# Substitutions in an antibody Fv against citrate lyase acyl carrier protein

Target, citrate lyase acyl carrier protein from Leuconostoc mesenteroides subsp. cremoris: MEIKKTAIAGTLESSDVQIMLSKGTVGVEFDLVSDVAKQFADDIKSTIKETLGLYGIENAVVKVVDKGALDMVIKARTLTAIQRALDAVDQPNWEVL

Starting Fv: VH: QVQLVQSGAEVKKPGASVKVSCKASGYTFTDYLINWVRQATGQGLEWMGWINPKNGYAGYAQKFQGRVTMTRNTSISTAYMELSSLRSEDTAVYYCARQDAERYISDDDYWGQGTTVTVSS VL: QSVLTQPPSVSAAPGQKVTISCSGSSSNIGRLVASWYQQLPGTAPKLLIYDNDNRASGIPDRFSGSKSGTSATLGITGLQTGDEADYYCGTDPISGINSIVFGGGTKLTVL

Backbone model:
Amino acid sequence: MEIKKTAIAGTLESSDVQIMLSKGTVGVEFDLVSDVAKQFADDIKSTIKETLGLYGIENAVVKVVDKGALDMVIKARTLTAIQRALDAVDQPNWEVL
Amino acid sequence: QVQLVQSGAEVKKPGASVKVSCKASGYTFTDYLINWVRQATGQGLEWMGWINPKNGYAGYAQKFQGRVTMTRNTSISTAYMELSSLRSEDTAVYYCARQDAERYISDDDYWGQGTTVTVSS
Amino acid sequence: QSVLTQPPSVSAAPGQKVTISCSGSSSNIGRLVASWYQQLPGTAPKLLIYDNDNRASGIPDRFSGSKSGTSATLGITGLQTGDEADYYCGTDPISGINSIVFGGGTKLTVL
């Protein structure tokens, strides 16, 4: 599937993450700012990339500002951003939840 | 109808501060970001930053970091931009613009009429 | 000194076609989406194109956008005297979320 519209999910509040998904052409590219150590940066990228993969999204530019979010929050925000980027908010794919 | 109505023109001396207001109507103020963009006479557009009225968080362009403060008052649906330590180069028209908080740029974006700020001795 | 380079002016006759270029780099237009704004004299900017090629609501289909490599292009066909304006491209910079970097602007004259 391909991203149609740029979309944003999440907030900059403590323990949250803000994710912006835009159309990409060269795989999944990340711009990441995180309040946590660099090793968690790789975990954040992996969680987002796995979630994009559930929708068959192979190309995206992902801007992430992490304020210490748990993996479940990162996945939830990524799912919301995907649904907004595909205009599918009213028809979620529950098989990926 | 969605409207963003800005405060009137300002004349300031170098070293002073200016605070521009942007009153929103016709929509739920806390559902949309407010961007601030300026334009010097005969020049291009320059993005300054945004504020999220729901929580008061703001992000500033690096050029203005330390001189700009963006605030809001949700009870009167009004956003504010304050620029301190004014210089002649800050003479410009200052715009507020609505942005959908769930999208980057979209056809839901509306602009205020602009506020002229003149910095002169 | 914009990181997005536009020609300072373009001109064409009524009814003709014009294109306005916006040259960036692999760190902005090459990776990120482009938008286009029209500014009529004495007015606030108005969104024409977002997400590279999506027309904003109420914009006629004679306005079009595209992106190729590190450049974005605004196309205007069937030029009208009312199209005489300044045109700006914009893109999301790599740093920050919800930010925008504008091109230097292009003045369109309809002769």
């Amino acid at each position: 599937m391909e991203i149609k519209k740029t979309a944003i999910a999440g907030t900059l509040e403590s323990s949250d993450v803000q994710i912006m998904l835009s159309k990409g052409t060269v795989g999944v590219e990340f711009d990441l700012v995180s309040d946590v150590a660099k090793q968690f940066a790789d975990d954040i990228k992996s969680t987002i990339k796995e979630t994009l993969g559930l929708y068959g999204i192979e190309n995206a530019v992902v801007k992430v500002v992490d304020k210490g979010a748990l993996d479940m929050v990162i996945k939830a925000r990524t799912l919301t951003a995907i649904q907004r980027a595909l205009d599918a908010v009213d028809q979620p794919n529950w098989e990926v939840l | 109808q969605v409207q963003l109505v800005q405060s009137g023109a300002e004349v300031k001396k170098p070293g002073a501060s200016v605070k521009v207001s942007c009153k929103a109507s016709g929509y739920t103020f806390t559902d949309y970001l407010i961007n601030w963009v300026r334009q010097a006479t005969g020049q291009g557009l320059e993005w300054m930053g945004w504020i999220n009225p729901k929580n008061g968080y703001a992000g500033y362009a690096q050029k203005f970091q330390g001189r700009v403060t963006m605030t809001r008052n949700t009870s009167i649906s009004t956003a504010y931009m304050e620029l301190s330590s004014l210089r002649s180069e800050d003479t410009a028209v200052y715009y507020c613009a609505r942005q959908d908080a769930e999208r980057y740029i979209s056809d839901d974006d509306y602009w205020g009429q602009g506020t002229t700020v003149t910095v002169s001795s | 000194q914009s990181v997005l380079t536009q020609p300072p002016s373009v001109s064409a006759a009524p009814g003709q076609k014009v294109t306005i270029s916006c040259s960036g780099s692999s760190s902005n237009i090459g990776r990120l989406v482009a938008s286009w704004y029209q500014q009529l004299p004495g007015t606030a900017p108005k969104l024409l194109i977002y997400d590279n090629d999506n027309r904003a609501s109420g914009i006629p289909d004679r306005f079009s956008g595209s992106k190729s490599g590190t450049s974005a292009t605004l196309g205007i066909t069937g030029l009208q005297t009312g199209d005489e304006a300044d045109y700006y491209c914009g893109t999301d910079p790599i740093s920050g979320i919800n930010s925008i970097v504008f091109g230097g602007g292009t003045k369109l004259t309809v002769l």

Binder residues are marked HC (heavy chain) or LC (light chain) and numbered sequentially along each chain. All structures and binding effects described here are computed, not measured.

In the starting complex, CDR-H2 covers target loop residues Leu12 and Glu13, while CDR-H3 lies along target Thr6 and Ile8 and reaches the target's helical Arg84. CDR-L2 meets target Lys5 and Thr6, and CDR-L3 rests on the target strands bearing Gln18, Met20, Lys63 and Val65.

## HC Tyr57 to Asn

This substitution is a large predicted loss for binding. In CDR-H2, HC Tyr57 lies against target Leu12 and Glu13, whereas the Asn variant cannot be placed reliably on the target. A small amide probably cannot cover the leucine as the ring does. The starting design remains the running best.

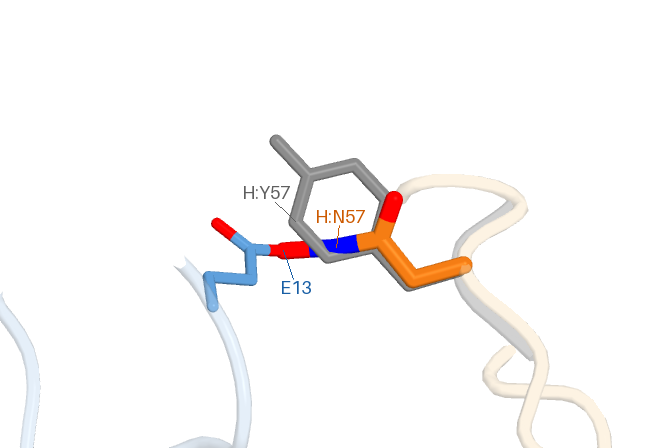
HC Tyr57 (gray) to Asn (orange) near target Glu13 (blue), with the old binder overlaid on the new pose. The close-ups each come from a single predicted structure, whose polar contacts are dashed; the text goes by what most predictions agree on, which may be fewer bonds.

## HC Glu102 to Trp

The complex with this variant is predicted to be far weaker than with the running best. In CDR-H3, HC Glu102 forms a backbone-to-backbone hydrogen bond with target Ile8 and a salt bridge with target Arg84. Trp yields no dependable binding mode, perhaps because the indole is too bulky here, and is dropped.

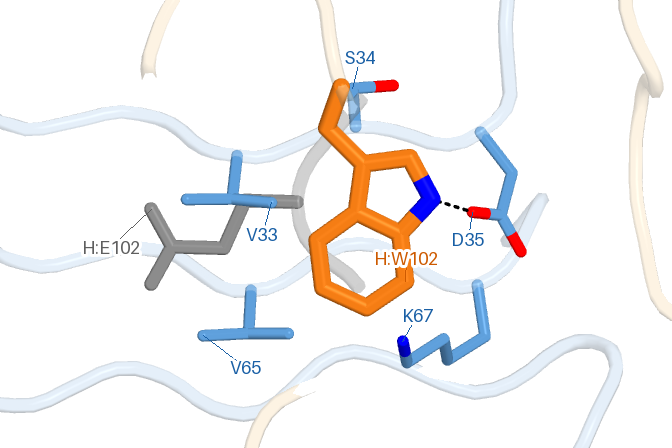
HC Glu102 to Trp with target Val33, Asp35, Val65 and Lys67, the old binder overlaid on the new pose.

## LC Asp92 to Trp and LC Ile94 to Asn

With both CDR-L3 substitutions installed, the Fv is expected to be a far inferior binder. LC Asp92 contacts target Met20 and pairs with target Lys63, while LC Ile94 only grazes the target. The variant's placement is uncertain. Losing the salt bridge is a plausible cause, but the substitutions are not tested separately. Neither is kept.

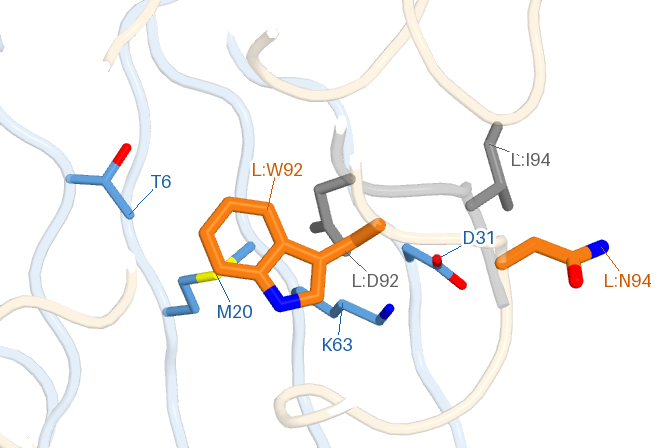
LC Asp92 to Trp and LC Ile94 to Asn, with target Thr6, Met20, Asp31 and Lys63.

## HC Arg103 to Tyr

This CDR-H3 substitution is a large computed gain for binding. HC Arg103 hydrogen-bonds to the backbone of target Arg84 and forms a salt bridge with target Asp87. Tyr keeps the hydrogen bond and trades the bridge for packing against target Lys5, Ala7 and Arg84. A neutral ring probably suits this spot better than a cation between two basic residues.

New hydrogen bonds also link HC Tyr104 to target Thr6, LC Asp51 to target Lys23, and LC Asn54 to target Lys4. This variant becomes the running best.

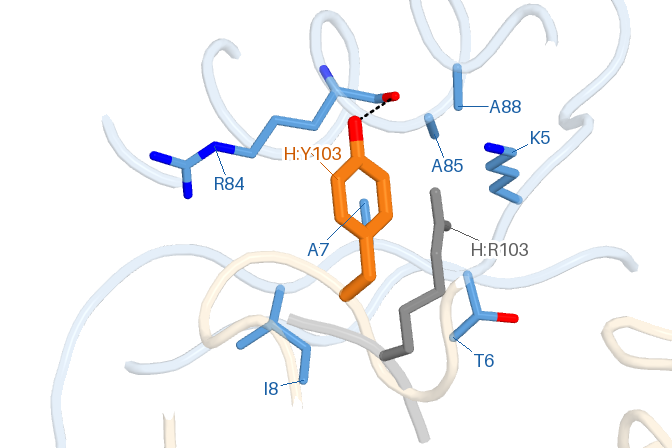
HC Arg103 to Tyr among target Lys5, Ala7, Ile8 and Arg84.

## LC Tyr50 to Gln

This variant is predicted to bind about as tightly as the running best. Framework residue LC Tyr50 only brushes target Lys5. Gln packs against that lysine, which also gains a salt bridge to HC Asp107, but LC Asp51 loses its packing against target Thr6. These shifts may offset one another, and Tyr stays.

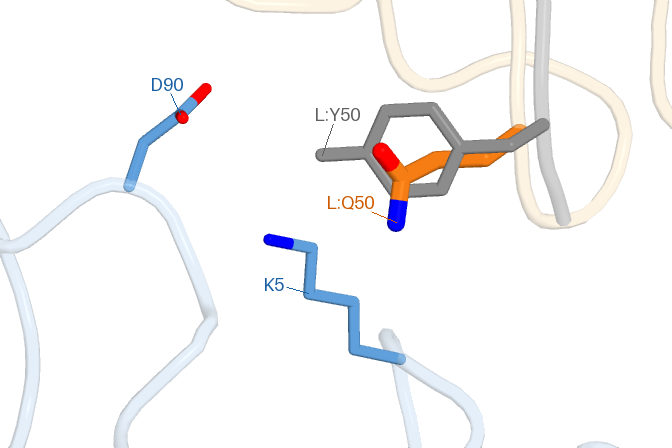
LC Tyr50 to Gln, with target Lys5 and Asp90.

## HC Glu102 to Tyr

With Tyr installed, the Fv is expected to be a roughly equivalent binder. Tyr preserves the backbone hydrogen bond to target Ile8 and the packing against target Arg84, so the lost salt bridge appears dispensable. The earlier Trp result may therefore reflect shape more than charge, although that variant also has Arg at HC position 103. Glu is retained.

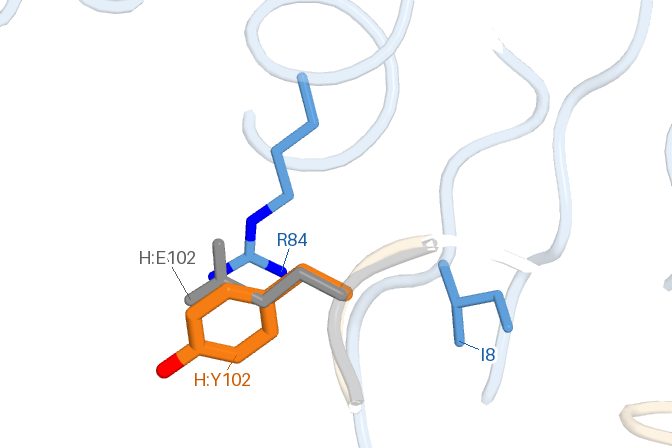
HC Glu102 to Tyr beside target Ile8 and Arg84.

## LC Leu32 to Phe and LC Ser95 to Gly

Together, these substitutions are a predicted gain for binding. In CDR-L1, LC Leu32 scarcely reaches target Val61 and Lys63, whereas the larger Phe rests against both and against target Asp31. In CDR-L3, LC Ser95 skims target Lys63, while Gly makes a backbone hydrogen bond to target Asp31, perhaps through its added flexibility. Either substitution or both could be responsible, and both enter the running best.

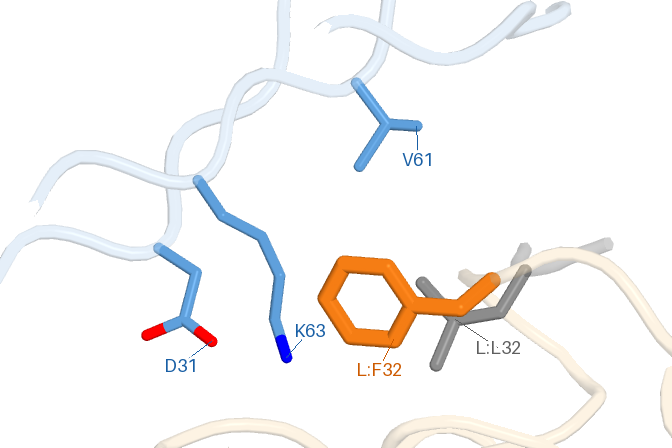
LC Leu32 to Phe, with target Asp31, Val61 and Lys63.

## LC Tyr50 to Glu and LC Asp53 to Tyr

The modelled complex is far less tight than that of the running best. LC Tyr50 and LC Asp53 lightly touch target Lys5 and Lys23, respectively, and neither replacement holds a lasting contact. Elsewhere, HC Glu102 loses its backbone bond to target Ile8, and HC Tyr103 leaves target Lys5 and Ala7. The cost may thus arise indirectly, through a shift of CDR-H3. The pair is discarded.

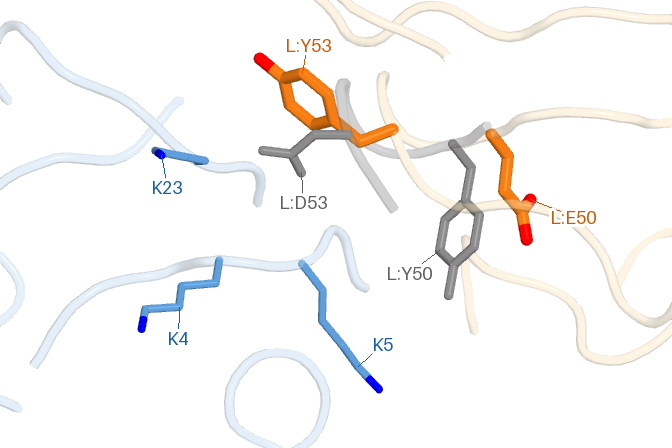
LC Tyr50 to Glu and LC Asp53 to Tyr, with target Lys4, Lys5 and Lys23.

## LC Ile97 to Met

With Met installed in CDR-L3, the Fv is predicted to be a superior binder. In the running best, LC Ile97 contacts target Leu12 and Val65. Met instead spreads across target Gln18, Ile19, Met20, Lys63 and Val65, suggesting that a long, unbranched side chain follows these strands better. LC Phe32 also gains packing against target Thr6 and Met20. Met is carried forward.

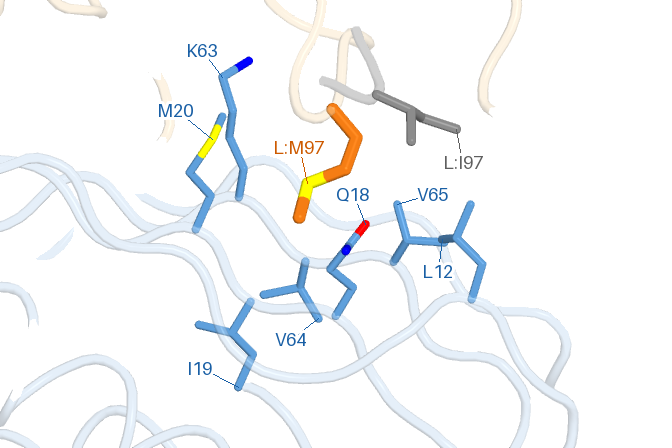
LC Ile97 to Met among target Leu12, Gln18, Ile19, Met20, Lys63 and Val65.

## HC Lys54 to Tyr

This CDR-H2 substitution makes little difference to predicted binding. Neither side chain keeps a consistent contact with the target. HC Asn55 gains packing against target Glu13, and LC Phe32 loses it against target Thr6, Met20 and Ser22, without an evident net effect. Lys stays.

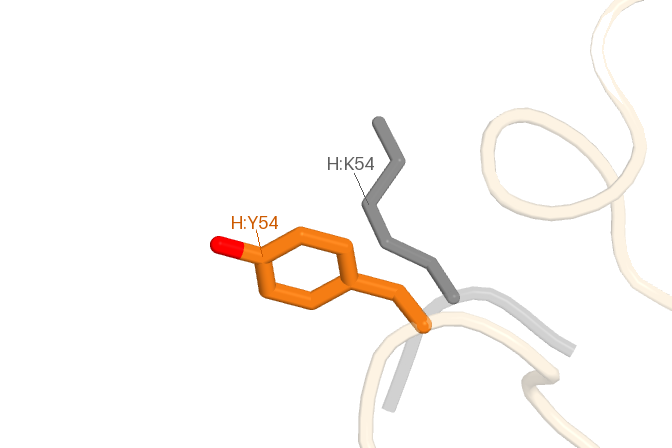
HC Lys54 to Tyr, with no target residue close enough to draw.

## LC Arg31 to Tyr

This variant is computed to bind far less tightly than the running best. In CDR-L1, LC Arg31 lies against target Val61 and forms a salt bridge with target Glu29. With Tyr, no well-defined complex emerges, plausibly because a neutral ring cannot replace the charge pair. Arg is retained.

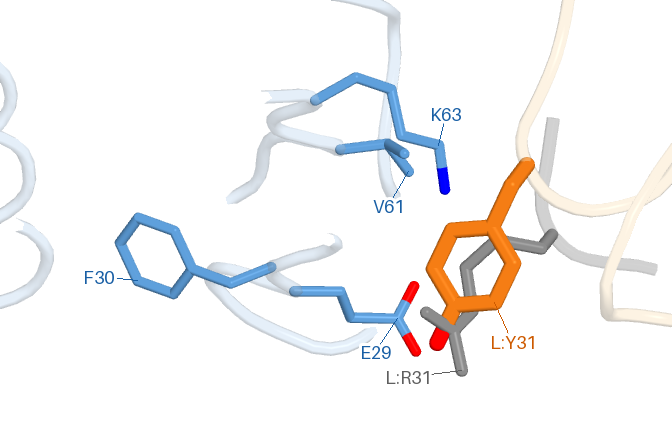
LC Arg31 to Tyr, with target Glu29, Phe30, Val61 and Lys63.

## LC Asp51 to His

With His installed in CDR-L2, the Fv is expected to be a much poorer binder. LC Asp51 sits against target Lys5, hydrogen-bonds to the backbone and side chain of target Thr6, and bonds through its own backbone to target Lys23. The variant cannot be positioned with confidence, suggesting that an imidazole fits this polar network worse than a compact carboxylate. Asp stays.

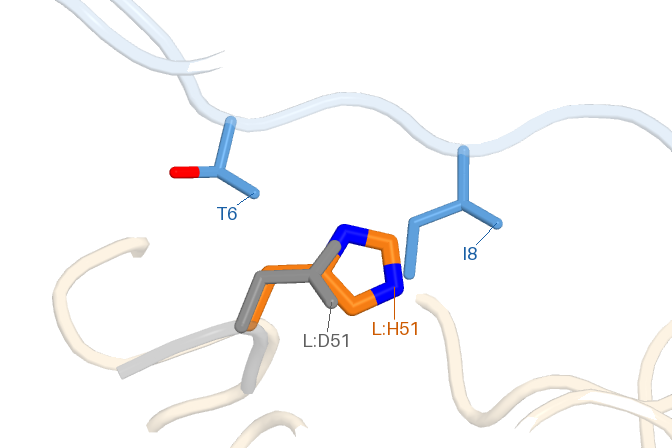
LC Asp51 to His near target Thr6 and Ile8, with the old binder overlaid on the new pose.

## LC Asn52 to Asp

This CDR-L2 substitution is essentially neutral for predicted binding. LC Asn52 has only a glancing contact with target Lys23, while Asp packs against it and forms a salt bridge. LC Asn54, however, loses its hydrogen bond to the backbone of target Lys4, which may cancel any benefit. The running best is unchanged.

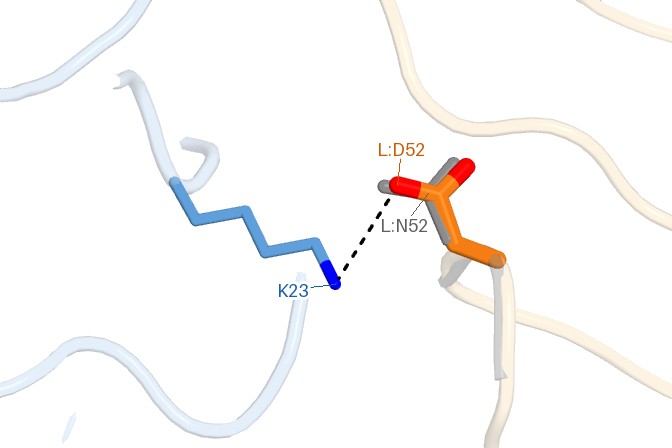
LC Asn52 to Asp beside target Lys23.

## HC Tyr103 to Met

The complex with this variant is predicted to be about as tight as with the running best. Met contacts target Lys5, Ala7 and Arg84 as Tyr does, but lacks the hydrogen bond to that arginine's backbone. This suggests that Tyr's advantage over Arg lies in uncharged packing and needs neither ring nor hydroxyl. Tyr is kept.

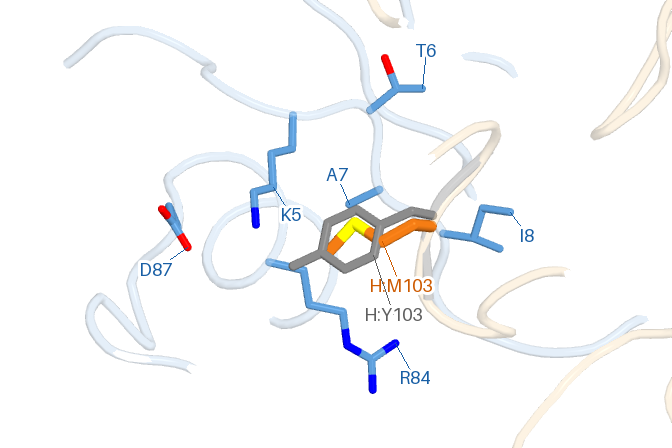
HC Tyr103 to Met among target Lys5, Ala7, Arg84 and Asp87.

## The resulting design and the target's preferences

The overall best design carries HC Arg103 to Tyr, LC Leu32 to Phe, LC Ser95 to Gly and LC Ile97 to Met. It is predicted to bind far better than the start, through a confidently modelled interface.

Final Fv: VH: QVQLVQSGAEVKKPGASVKVSCKASGYTFTDYLINWVRQATGQGLEWMGWINPKNGYAGYAQKFQGRVTMTRNTSISTAYMELSSLRSEDTAVYYCARQDAEYYISDDDYWGQGTTVTVSS VL: QSVLTQPPSVSAAPGQKVTISCSGSSSNIGRFVASWYQQLPGTAPKLLIYDNDNRASGIPDRFSGSKSGTSATLGITGLQTGDEADYYCGTDPIGGMNSIVFGGGTKLTVL

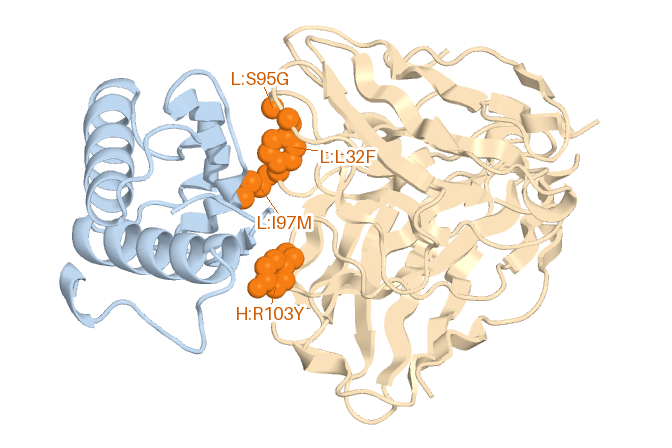
The whole final complex, with the target pale blue, the binder pale orange and side chains that differ from the start as orange spheres.

The predictions favor uncharged packing side chains at two places: Tyr or Met at HC position 103, between target Lys5 and Arg84, and flexible Met at LC position 97, across the target strands. They also favor LC Phe32 and LC Gly95 as a pair, and keeping the HC Tyr57 ring over target Leu12. HC position 102 accepts Glu or Tyr, both of which preserve the backbone bond to target Ile8.

Among charged residues, they favor LC Arg31 facing target Glu29, LC Asp51 at target Lys5 and Thr6 and, less certainly, LC Asp92 facing target Lys63. They disfavor the aromatic replacements tried at those positions, Trp at HC position 102, and LC Glu50 combined with LC Tyr53. Added salt bridges to target Lys5 or Lys23 bring no net predicted gain in these variants.